Designing a nanobody against 8-oxo-dGTP diphosphatase

The starting design is a 118-residue nanobody that sits across loops, strands and helices of its target, an 8-oxo-dGTP diphosphatase from Pseudomonadota. Every binding outcome here is computed from predicted structures, and nothing is measured.

Target sequence: MTSPLPAPVPCVGVVCLRGDDVLLIRRGRAPMAGAWSLPGGRMEPGERATEAALRELREETGVEAEITGLIDVVDGIFPEAGRHYVLVDYAARWLSGEPTAGDDALEARFVPLDQVETLVDWDETRRVIRLAVATREG

Starting nanobody: QVQLVESGGGLVQPGGSLRLSCAASGFTFSKYIMIWVRQAPGKGPEWIAYIGQRIPYYRDDSTKGRFTISRDNAKNTLYLQMTSLKPEDTALYYCARVAEYTQEIIYRGPGTQVTVSS

A model of the two together, with the target as the first chain:
Amino acid sequence: MTSPLPAPVPCVGVVCLRGDDVLLIRRGRAPMAGAWSLPGGRMEPGERATEAALRELREETGVEAEITGLIDVVDGIFPEAGRHYVLVDYAARWLSGEPTAGDDALEARFVPLDQVETLVDWDETRRVIRLAVATREG
Amino acid sequence: QVQLVESGGGLVQPGGSLRLSCAASGFTFSKYIMIWVRQAPGKGPEWIAYIGQRIPYYRDDSTKGRFTISRDNAKNTLYLQMTSLKPEDTALYYCARVAEYTQEIIYRGPGTQVTVSS
């Protein structure tokens, strides 16, 4: 069976830091419901990636932040499943607002960095958080 | 090639127990999120439980109290321990691999049938 690989779906993720805390959300939608992860989502038509990152942050958490840098670009290429995505992870510095979970999340909160190992299951997410911390000025 | 093969289903009386297994090959099993999904006749698919690299998650209290998901990374095998089975648990059970950042099911097995009847 031959299926063309679809166009890449561009996605964004945000490591928003406030001092020694990182902003996480607890997912509300299947299949990952209940898991702690970074705020983020798919880009919308016409958006710059940084605009998508800040929009997703506001929608999911209500927090205002400024992008401080690019952390990494991650490819997900799954030809047998017909899936192709690209994730652009940004570092951001908190400006204002206390986290409030948006409609698609169960919780949003700033988590002390020393709790990330316990709360965040996925090693790639932990790696991206460590990179954002290591490269910040502050 | 990614392959997922379920086993351990069958016919069981109400109140009984089964342990489902999912043998994985063709990818680095320990790195990925794995999920159990069931589909009863005439119904849409229903996720039951998933397990990240370390942490299990359950859809509702009944699966959390009666069903336990686990993984053995040395054997590349995912498990679903089911206890106190009810006729409503009758379904095709399949395991699947979830795409990390999009959280979509991208590979699934053919499934194993569980039938609970008196």
């Amino acid at each position: 069976m031959t299926s063309p690989l679809p166009a890449p779906v561009p996605c964004v993720g945000v490591v928003c830091l406030r001092g020694d805390d990182v902003l996480l959300i607890r997912r509300g939608r299947a299949p990952m419901a209940g898991a702690w992860s970074l705020p983020g989502g798919r880009m919308e038509p016409g958006e710059r990636a940084t605009e998508a990152a800040l929009r997703e942050l506001r929608e999911e958490t209500g927090v205002e932040a400024e992008i401080t840098g690019l952390i990494d670009v991650v490819d997900g290429i799954f030809p047998e499943a017909g899936r192709h995505y690209v994730l652009v992870d940004y570092a951001a510095r908190w400006l204002s607002g206390e986290p409030t979970a948006g409609d698609d999340a169960l919780e949003a909160r700033f988590v002390p960095l020393d709790q990330v190992e316990t709360l965040v299951d996925w090693d790639e997410t932990r790696r991206v958080i460590r990179l954002a911390v290591a490269t910040r000025e502050g | 090639q990614v392959q997922l093969v379920e086993s351990g289903g069958g016919l069981v009386q109400p109140g009984g127990s089964l342990r489902l297994s999912c043998a994985a090959s063709g990818f680095t099993f320990s790195k990925y999120i794995m999920i159990w999904v069931r589909q009863a006749p005439g119904k849409g698919p229903e996720w039951i439980a998933y397990i990240g690299q370390r942490i299990p998650y359950y859809r509702d209290d009944s699966t959390k109290g009666r069903f336990t998901i686990s993984r053995d990374n040395a054997k590349n095998t995912l498990y679903l321990q089911m206890t106190s089975l009810k006729p409503e648990d009758t379904a095709l059970y399949y395991c699947a691999r979830v795409a990390e950042y999009t959280q979509e099911i991208i590979y699934r097995g053919p499934g194993t049938q569980v039938t609970v009847s008196s």

Numbering is sequential along each chain and follows no antibody scheme. In the nanobody's CDR2 loop, Tyr50 rests on the target loop around Pro31 and Met32, while Gln53, Arg54 and Ile55 hydrogen-bond through their backbones to target Asp121. CDR1 places Ile33 against target Met32 and Trp122. CDR3 covers target Phe78, Tyr85 and Leu87, and its Glu104 forms salt bridges with target Arg42 and Arg83.

All mutations are in the nanobody. Each trial is built on and compared with the reference, meaning the best design so far.

1. Here is the takeaway for Gly52 to Lys: predicted binding deteriorates. Glycine only grazes target Asp121, whereas lysine lies against target Met32, Asp121 and Trp122. The added contacts do not explain the loss, though fitting a long, charged side chain into a glycine's space may be costly.

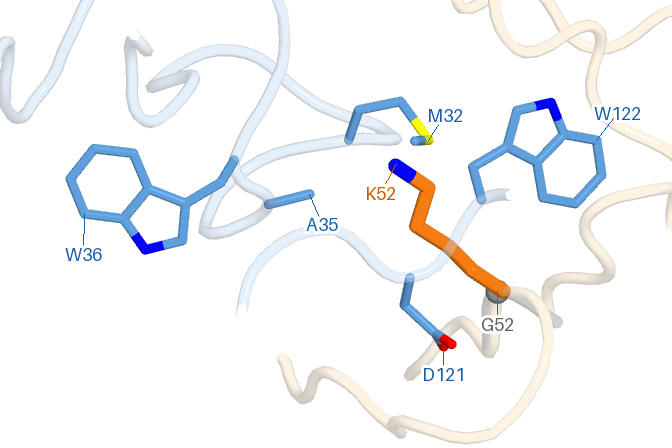
Gly52 to Lys near target Met32, Asp121 and Trp122, with the old side chain gray, the new one orange and target residues blue. Here and below, any dashes link polar atoms that lie close in one sampled model; only those that persist from model to model count as bonds in the text.

2. What is modeled here is Tyr50 to Met with Gln53 to Lys, and the pair appears to impair binding. Met50 still touches target Pro31 and Met32 but loses tyrosine's hydrogen bonds to the backbone of target Met32, Ala33 and Ala35. Lys53 trades glutamine's packing and hydrogen bonds at target Asp123 for a salt bridge, and comes near the like-charged target Arg126. Either mutation could be responsible.

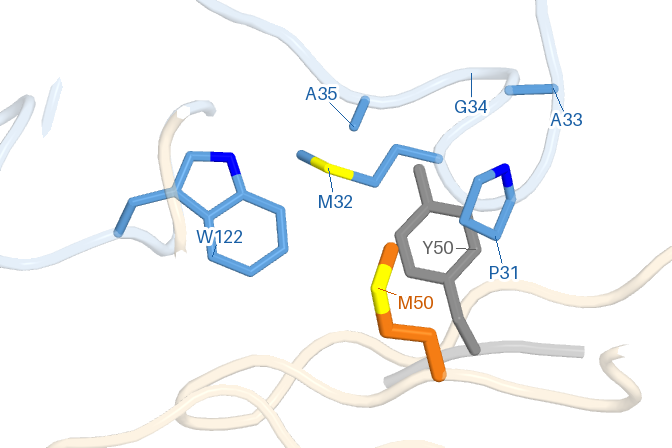
Tyr50 to Met beside target Pro31, Met32, Ala33 and Ala35.

3. The variant with Gly52 to Asp and Glu100 to Ala looks, in prediction, like a far worse binder than the reference. Beforehand, Gly52 skims target Asp121 and Glu100 leans on target Trp122. The variant cannot be placed reliably, so its contacts are unknown. Repulsion between Asp52 and target Asp121 is one possible cause.

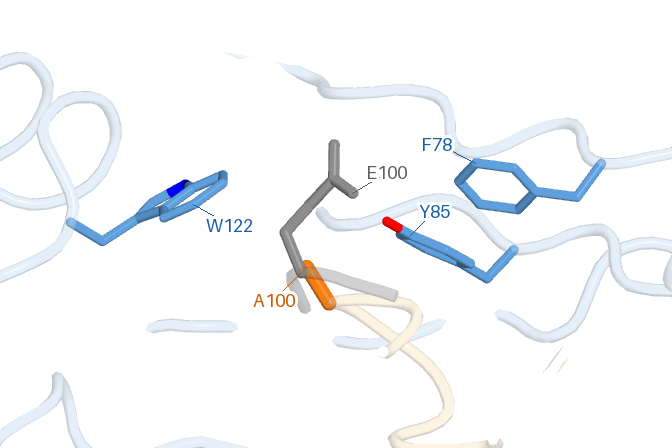
Glu100 to Ala, laid onto the earlier design's pose, near target Phe78, Tyr85 and Trp122.

4. For Tyr57 to His with Tyr107 to Gln, predicted binding holds steady. Tyr57 rests on target Gly34 and Ala35, and Tyr107 on target Phe78, Glu80 and Ala81, while their smaller replacements make only glancing contact. That packing may be dispensable, or offset by new contacts such as nanobody Tyr32 on target Phe78. Neither mutation is kept.

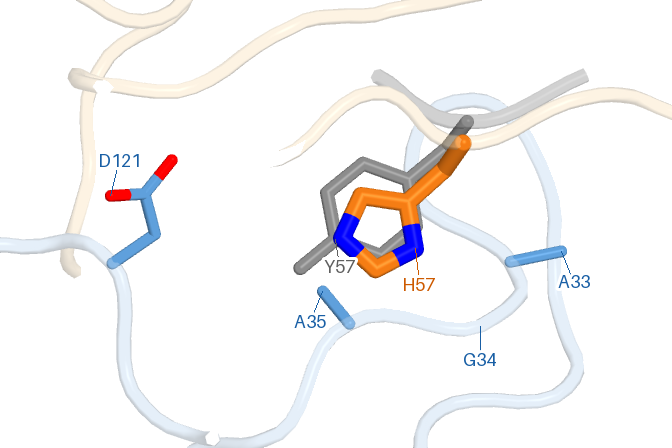
Tyr57 to His beside target Ala33, Gly34 and Ala35.

5. Modeling Ile35 to Trp with Glu100 to Met suggests impaired binding. Position 35 still meets target Pro31, and position 100 still meets target Trp122. However, nanobody Tyr50 loses its contact with target Pro31, and nanobody Gln103 exchanges target Arg27 for Pro31. The bulky tryptophan may disturb its neighbors, but its effect cannot be separated from that of removing the glutamate.

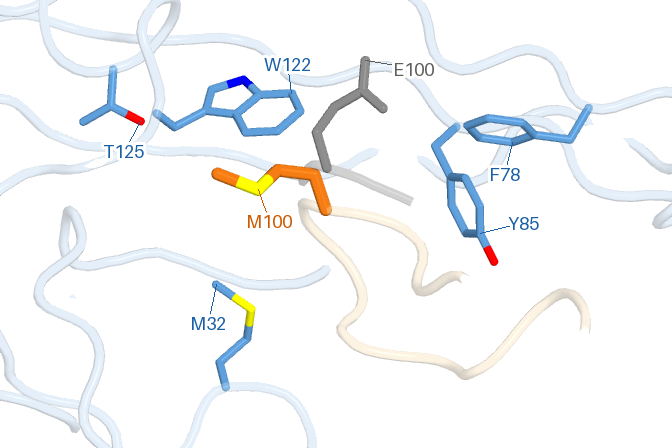
Glu100 to Met near target Met32, Trp122 and Thr125.

6. The variant with Tyr50 to Trp and Gln53 to Arg is predicted to bind worse than the reference. The original residues fit against the target's Met32 loop and Asp123, respectively. The larger pair yields no dependable pose, so crowding, or repulsion from target Arg126, remains conjecture.

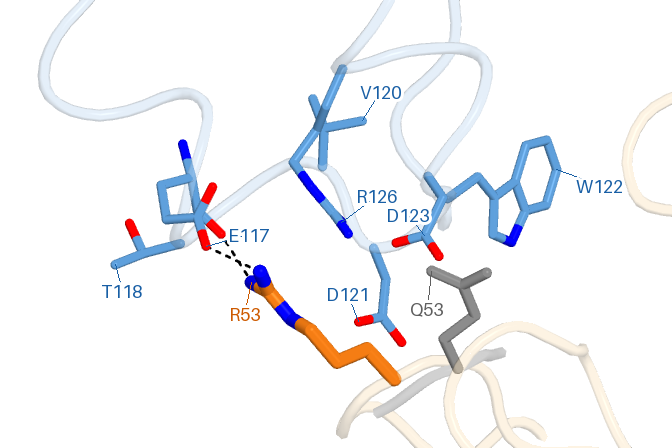
Gln53 to Arg near target Asp121, Asp123 and Arg126.

7. The takeaway for Gly52 to Phe is that predicted binding deteriorates sharply. Glycine hardly touches target Asp121, and with phenylalanine the nanobody's placement becomes uncertain. Since variants with a positive, a negative and an aromatic residue here all fare worse, lack of room is the likeliest common cause.

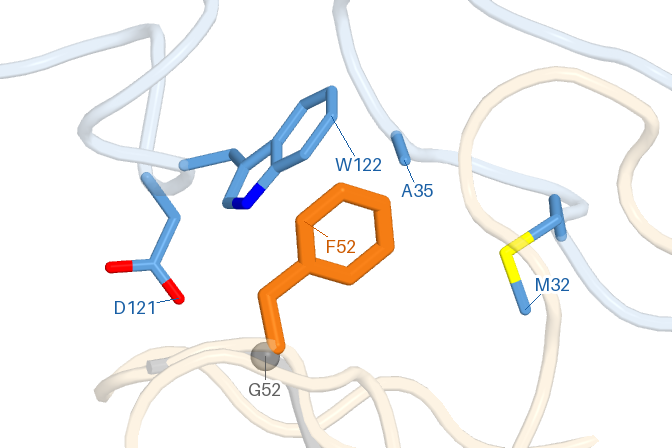
Gly52 to Phe near target Met32, Asp121 and Trp122.

8. What is modeled next is Gln53 to Tyr with Tyr101 to Ile, and binding appears to weaken. Tyr53 keeps the backbone hydrogen bond to target Asp121 but gives up glutamine's contacts with target Trp122 and Asp123. Ile101 retains target Tyr85 and Leu87 but no longer reaches Val74. Either loss could matter.

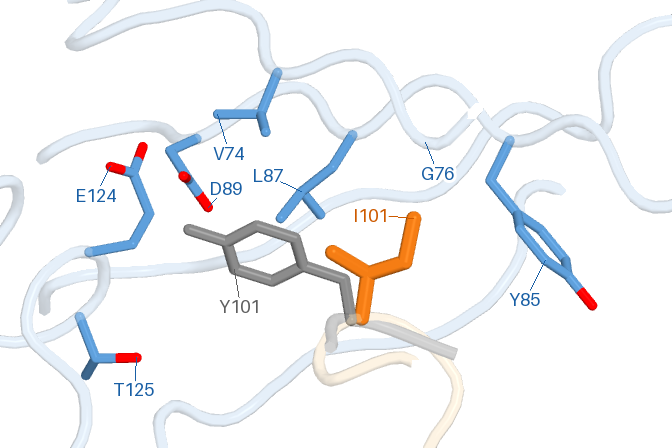
Tyr101 to Ile near target Val74, Tyr85 and Leu87.

9. The variant with Gln53 to Lys alone looks like a worse binder in the model. A salt bridge to target Asp123 replaces glutamine's hydrogen bonds to that residue's side chain and backbone, along with its packing on target Trp122 and Asp123. Nanobody Ile33 and Tyr50 also lose contacts with the target's Met32 loop. Opposite charges apparently cannot make up for a well-fitted amide.

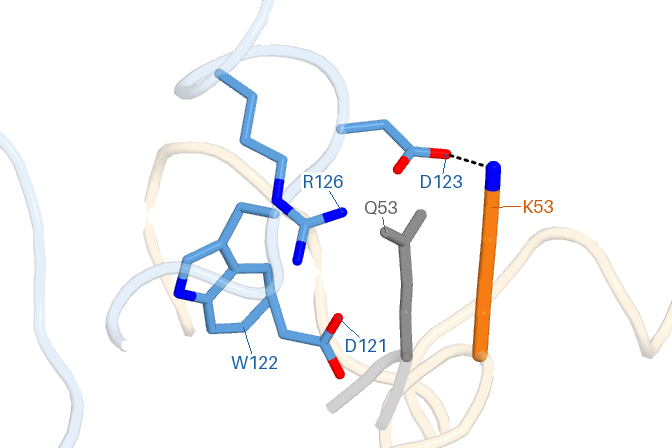
Gln53 to Lys beside target Asp121, Trp122, Asp123 and Arg126.

10. For Ile55 to Lys with Gln103 to Asn, predicted binding improves. Lys55 keeps the backbone hydrogen bond to target Asp121 but loses isoleucine's packing there. Asn103 preserves glutamine's contacts with target Arg27 and Met32, adds Pro31, and hydrogen-bonds to the backbone of target Arg29, Ala30 and Met32. The shorter amide seems to match this loop, although neither mutation is tested alone. Both enter the new reference.

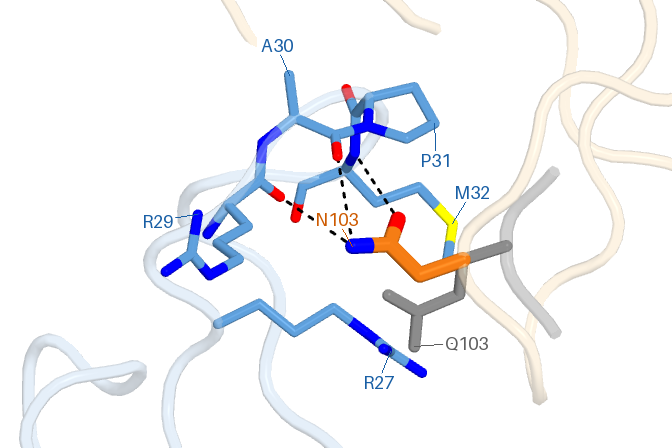
Gln103 to Asn beside target Arg27 and Arg29 through Met32.

11. As modeled, Tyr50 to Phe appears to leave binding about the same. Removing the hydroxyl eliminates the hydrogen bonds to the target backbone, but the ring stays against target Pro31, Met32, Ala33 and Ala35. The ring may be what matters, although new hydrogen bonds from nanobody Gln53 and Tyr57 could compensate. The reference keeps Tyr50.

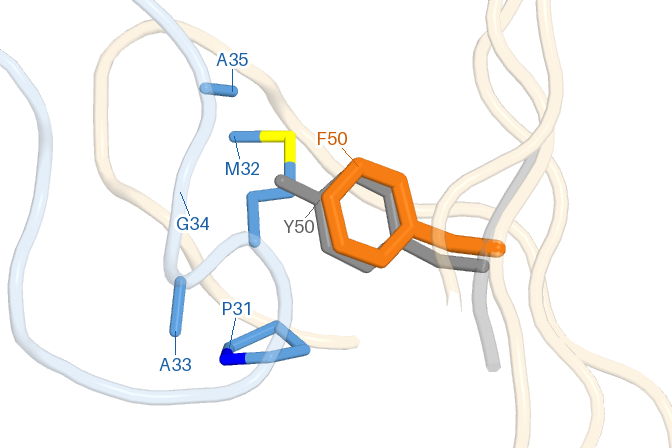
Tyr50 to Phe beside target Pro31 through Ala35.

12. The Tyr101 to Arg variant is predicted to bind better than the reference. Tyrosine contacts target Val74, Leu87 and Trp122, whereas arginine keeps Leu87 and forms a salt bridge with target Asp89. Its hydrocarbon stem and charged tip probably suit a nonpolar patch that adjoins an acid. Although nanobody Glu104 loses its salt bridge to target Arg42, this variant becomes the reference.

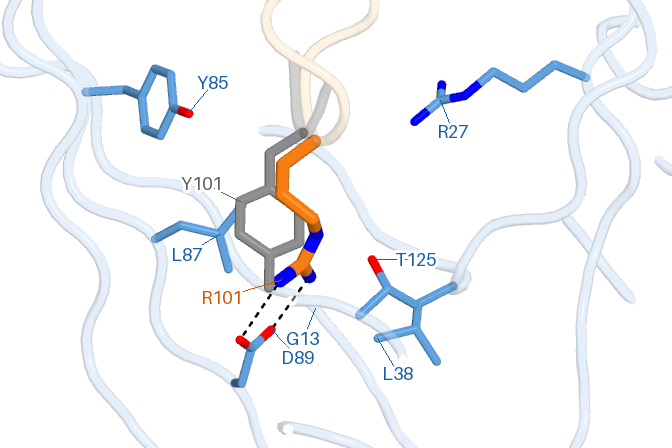
Tyr101 to Arg near target Tyr85, Leu87 and Asp89.

13. Here is the takeaway for Ala99 to Asp with Thr102 to Val: predicted binding improves. Where Ala99 touches target Phe78, Asp99 lies against target Tyr85 and hydrogen-bonds to it. Val102 meets the same tyrosine as threonine does, but with a wholly nonpolar side chain. Together they may complement its hydroxyl and ring. The salt bridge from Glu104 to target Arg42 also returns, and both mutations are carried forward.

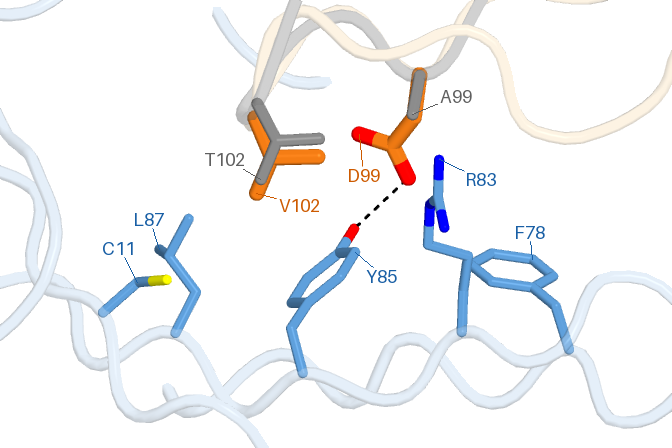
Ala99 to Asp and Thr102 to Val near target Phe78, Arg83 and Tyr85.

14. What is modeled in this case is Pro56 to Ala, and it appears to leave binding essentially unaffected. Neither residue makes lasting contact with the target, and proline's rigidity seems unnecessary here. The reference is unchanged.

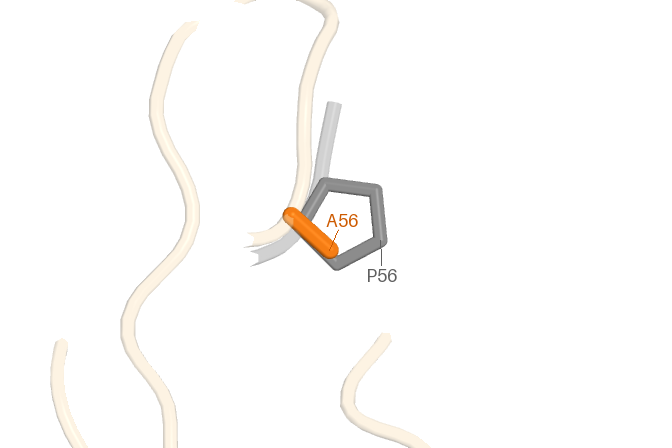
Pro56 to Ala, with no target residue close enough to be drawn.

15. The variant with Gln53 to Asn and Glu100 to Tyr looks, in prediction, like a far worse binder. Gln53 hydrogen-bonds to target Asp121, Asp123 and Arg126, while the shorter Asn53 holds no stable contact. Tyr100 gains target Trp36 and Ser37 but loses glutamate's hydrogen bonds to target Thr125. Nanobody Lys55 also lets go of target Asp121, suggesting that the pair loosens CDR2.

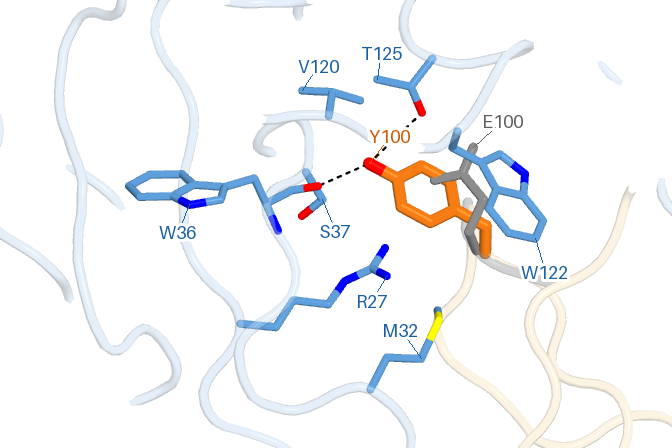
Glu100 to Tyr near target Trp36, Ser37, Trp122 and Thr125.

16. For Arg54 to Asn with Ile106 to Trp, predicted binding deteriorates. Asn54 keeps the backbone hydrogen bond to target Asp121 but lacks arginine's salt bridge and hydrogen bond to target Glu117. Trp106 extends isoleucine's packing on target Phe78 and Arg83 to Ala81 and Tyr85, while nanobody Glu104 loses its salt bridge to target Arg83. The lost charge pairs may outweigh the added packing.

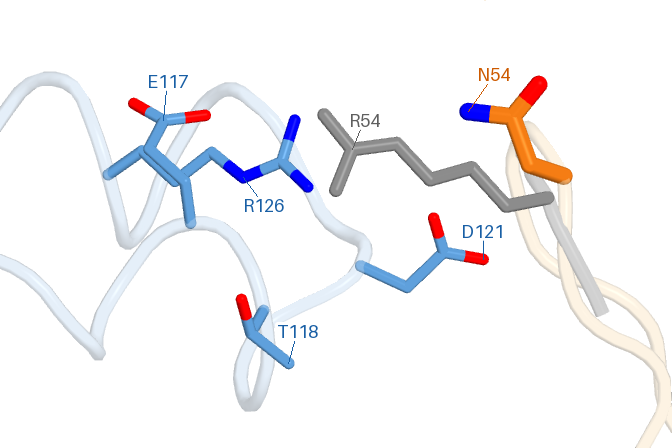
Arg54 to Asn near target Glu117, Asp121 and Arg126.

17. Modeling Tyr57 to Leu with Arg101 to Met suggests greatly impaired binding. Position 57 shifts from target Trp122 to Gly34. Met101 nestles among target Val74, Tyr85, Leu87 and Trp122 but cannot form arginine's salt bridge with target Asp89. This fits the value of charge inferred in trial 12, though Leu57 may share the blame.

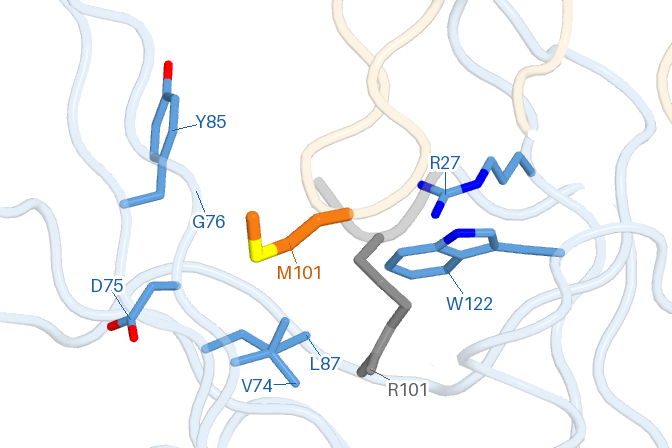
Arg101 to Met near target Val74, Tyr85, Leu87 and Trp122.

The best design overall comes from trial 13. It carries Ile55 to Lys, Ala99 to Asp, Tyr101 to Arg, Thr102 to Val and Gln103 to Asn. Its interface is modeled with confidence, and it is predicted to bind far better than the starting design.

Final nanobody: QVQLVESGGGLVQPGGSLRLSCAASGFTFSKYIMIWVRQAPGKGPEWIAYIGQRKPYYRDDSTKGRFTISRDNAKNTLYLQMTSLKPEDTALYYCARVDERVNEIIYRGPGTQVTVSS

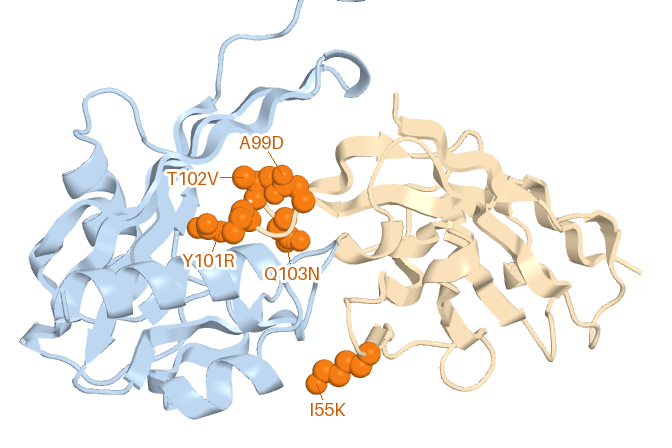
The final complex, with the target pale blue, the nanobody pale orange and side chains that differ from the start as orange spheres.

In CDR3, the predictions favor side chains matched to specific polar partners. The clearest case is Arg101, which lies along target Leu87 and pairs with Asp89. Asn103 offers a short amide to the target backbone around Ala30, while Asp99 and Val102 give target Tyr85 a hydrogen-bond acceptor and a small nonpolar neighbor, though these choices rest on paired mutations. The favored design also retains Glu100 at target Thr125 and Glu104 at target Arg42 and Arg83.

In CDR2, the predictions favor tyrosine or phenylalanine at position 50 against target Pro31 and Met32, and glycine at 52. They also favor glutamine at 53 facing target Asp123 and, less certainly, arginine at 54 facing target Glu117, with the loop's backbone holding target Asp121. They argue against adding a side chain at 52, replacing Gln53, or giving up established salt bridges and hydrogen bonds merely to gain more packing.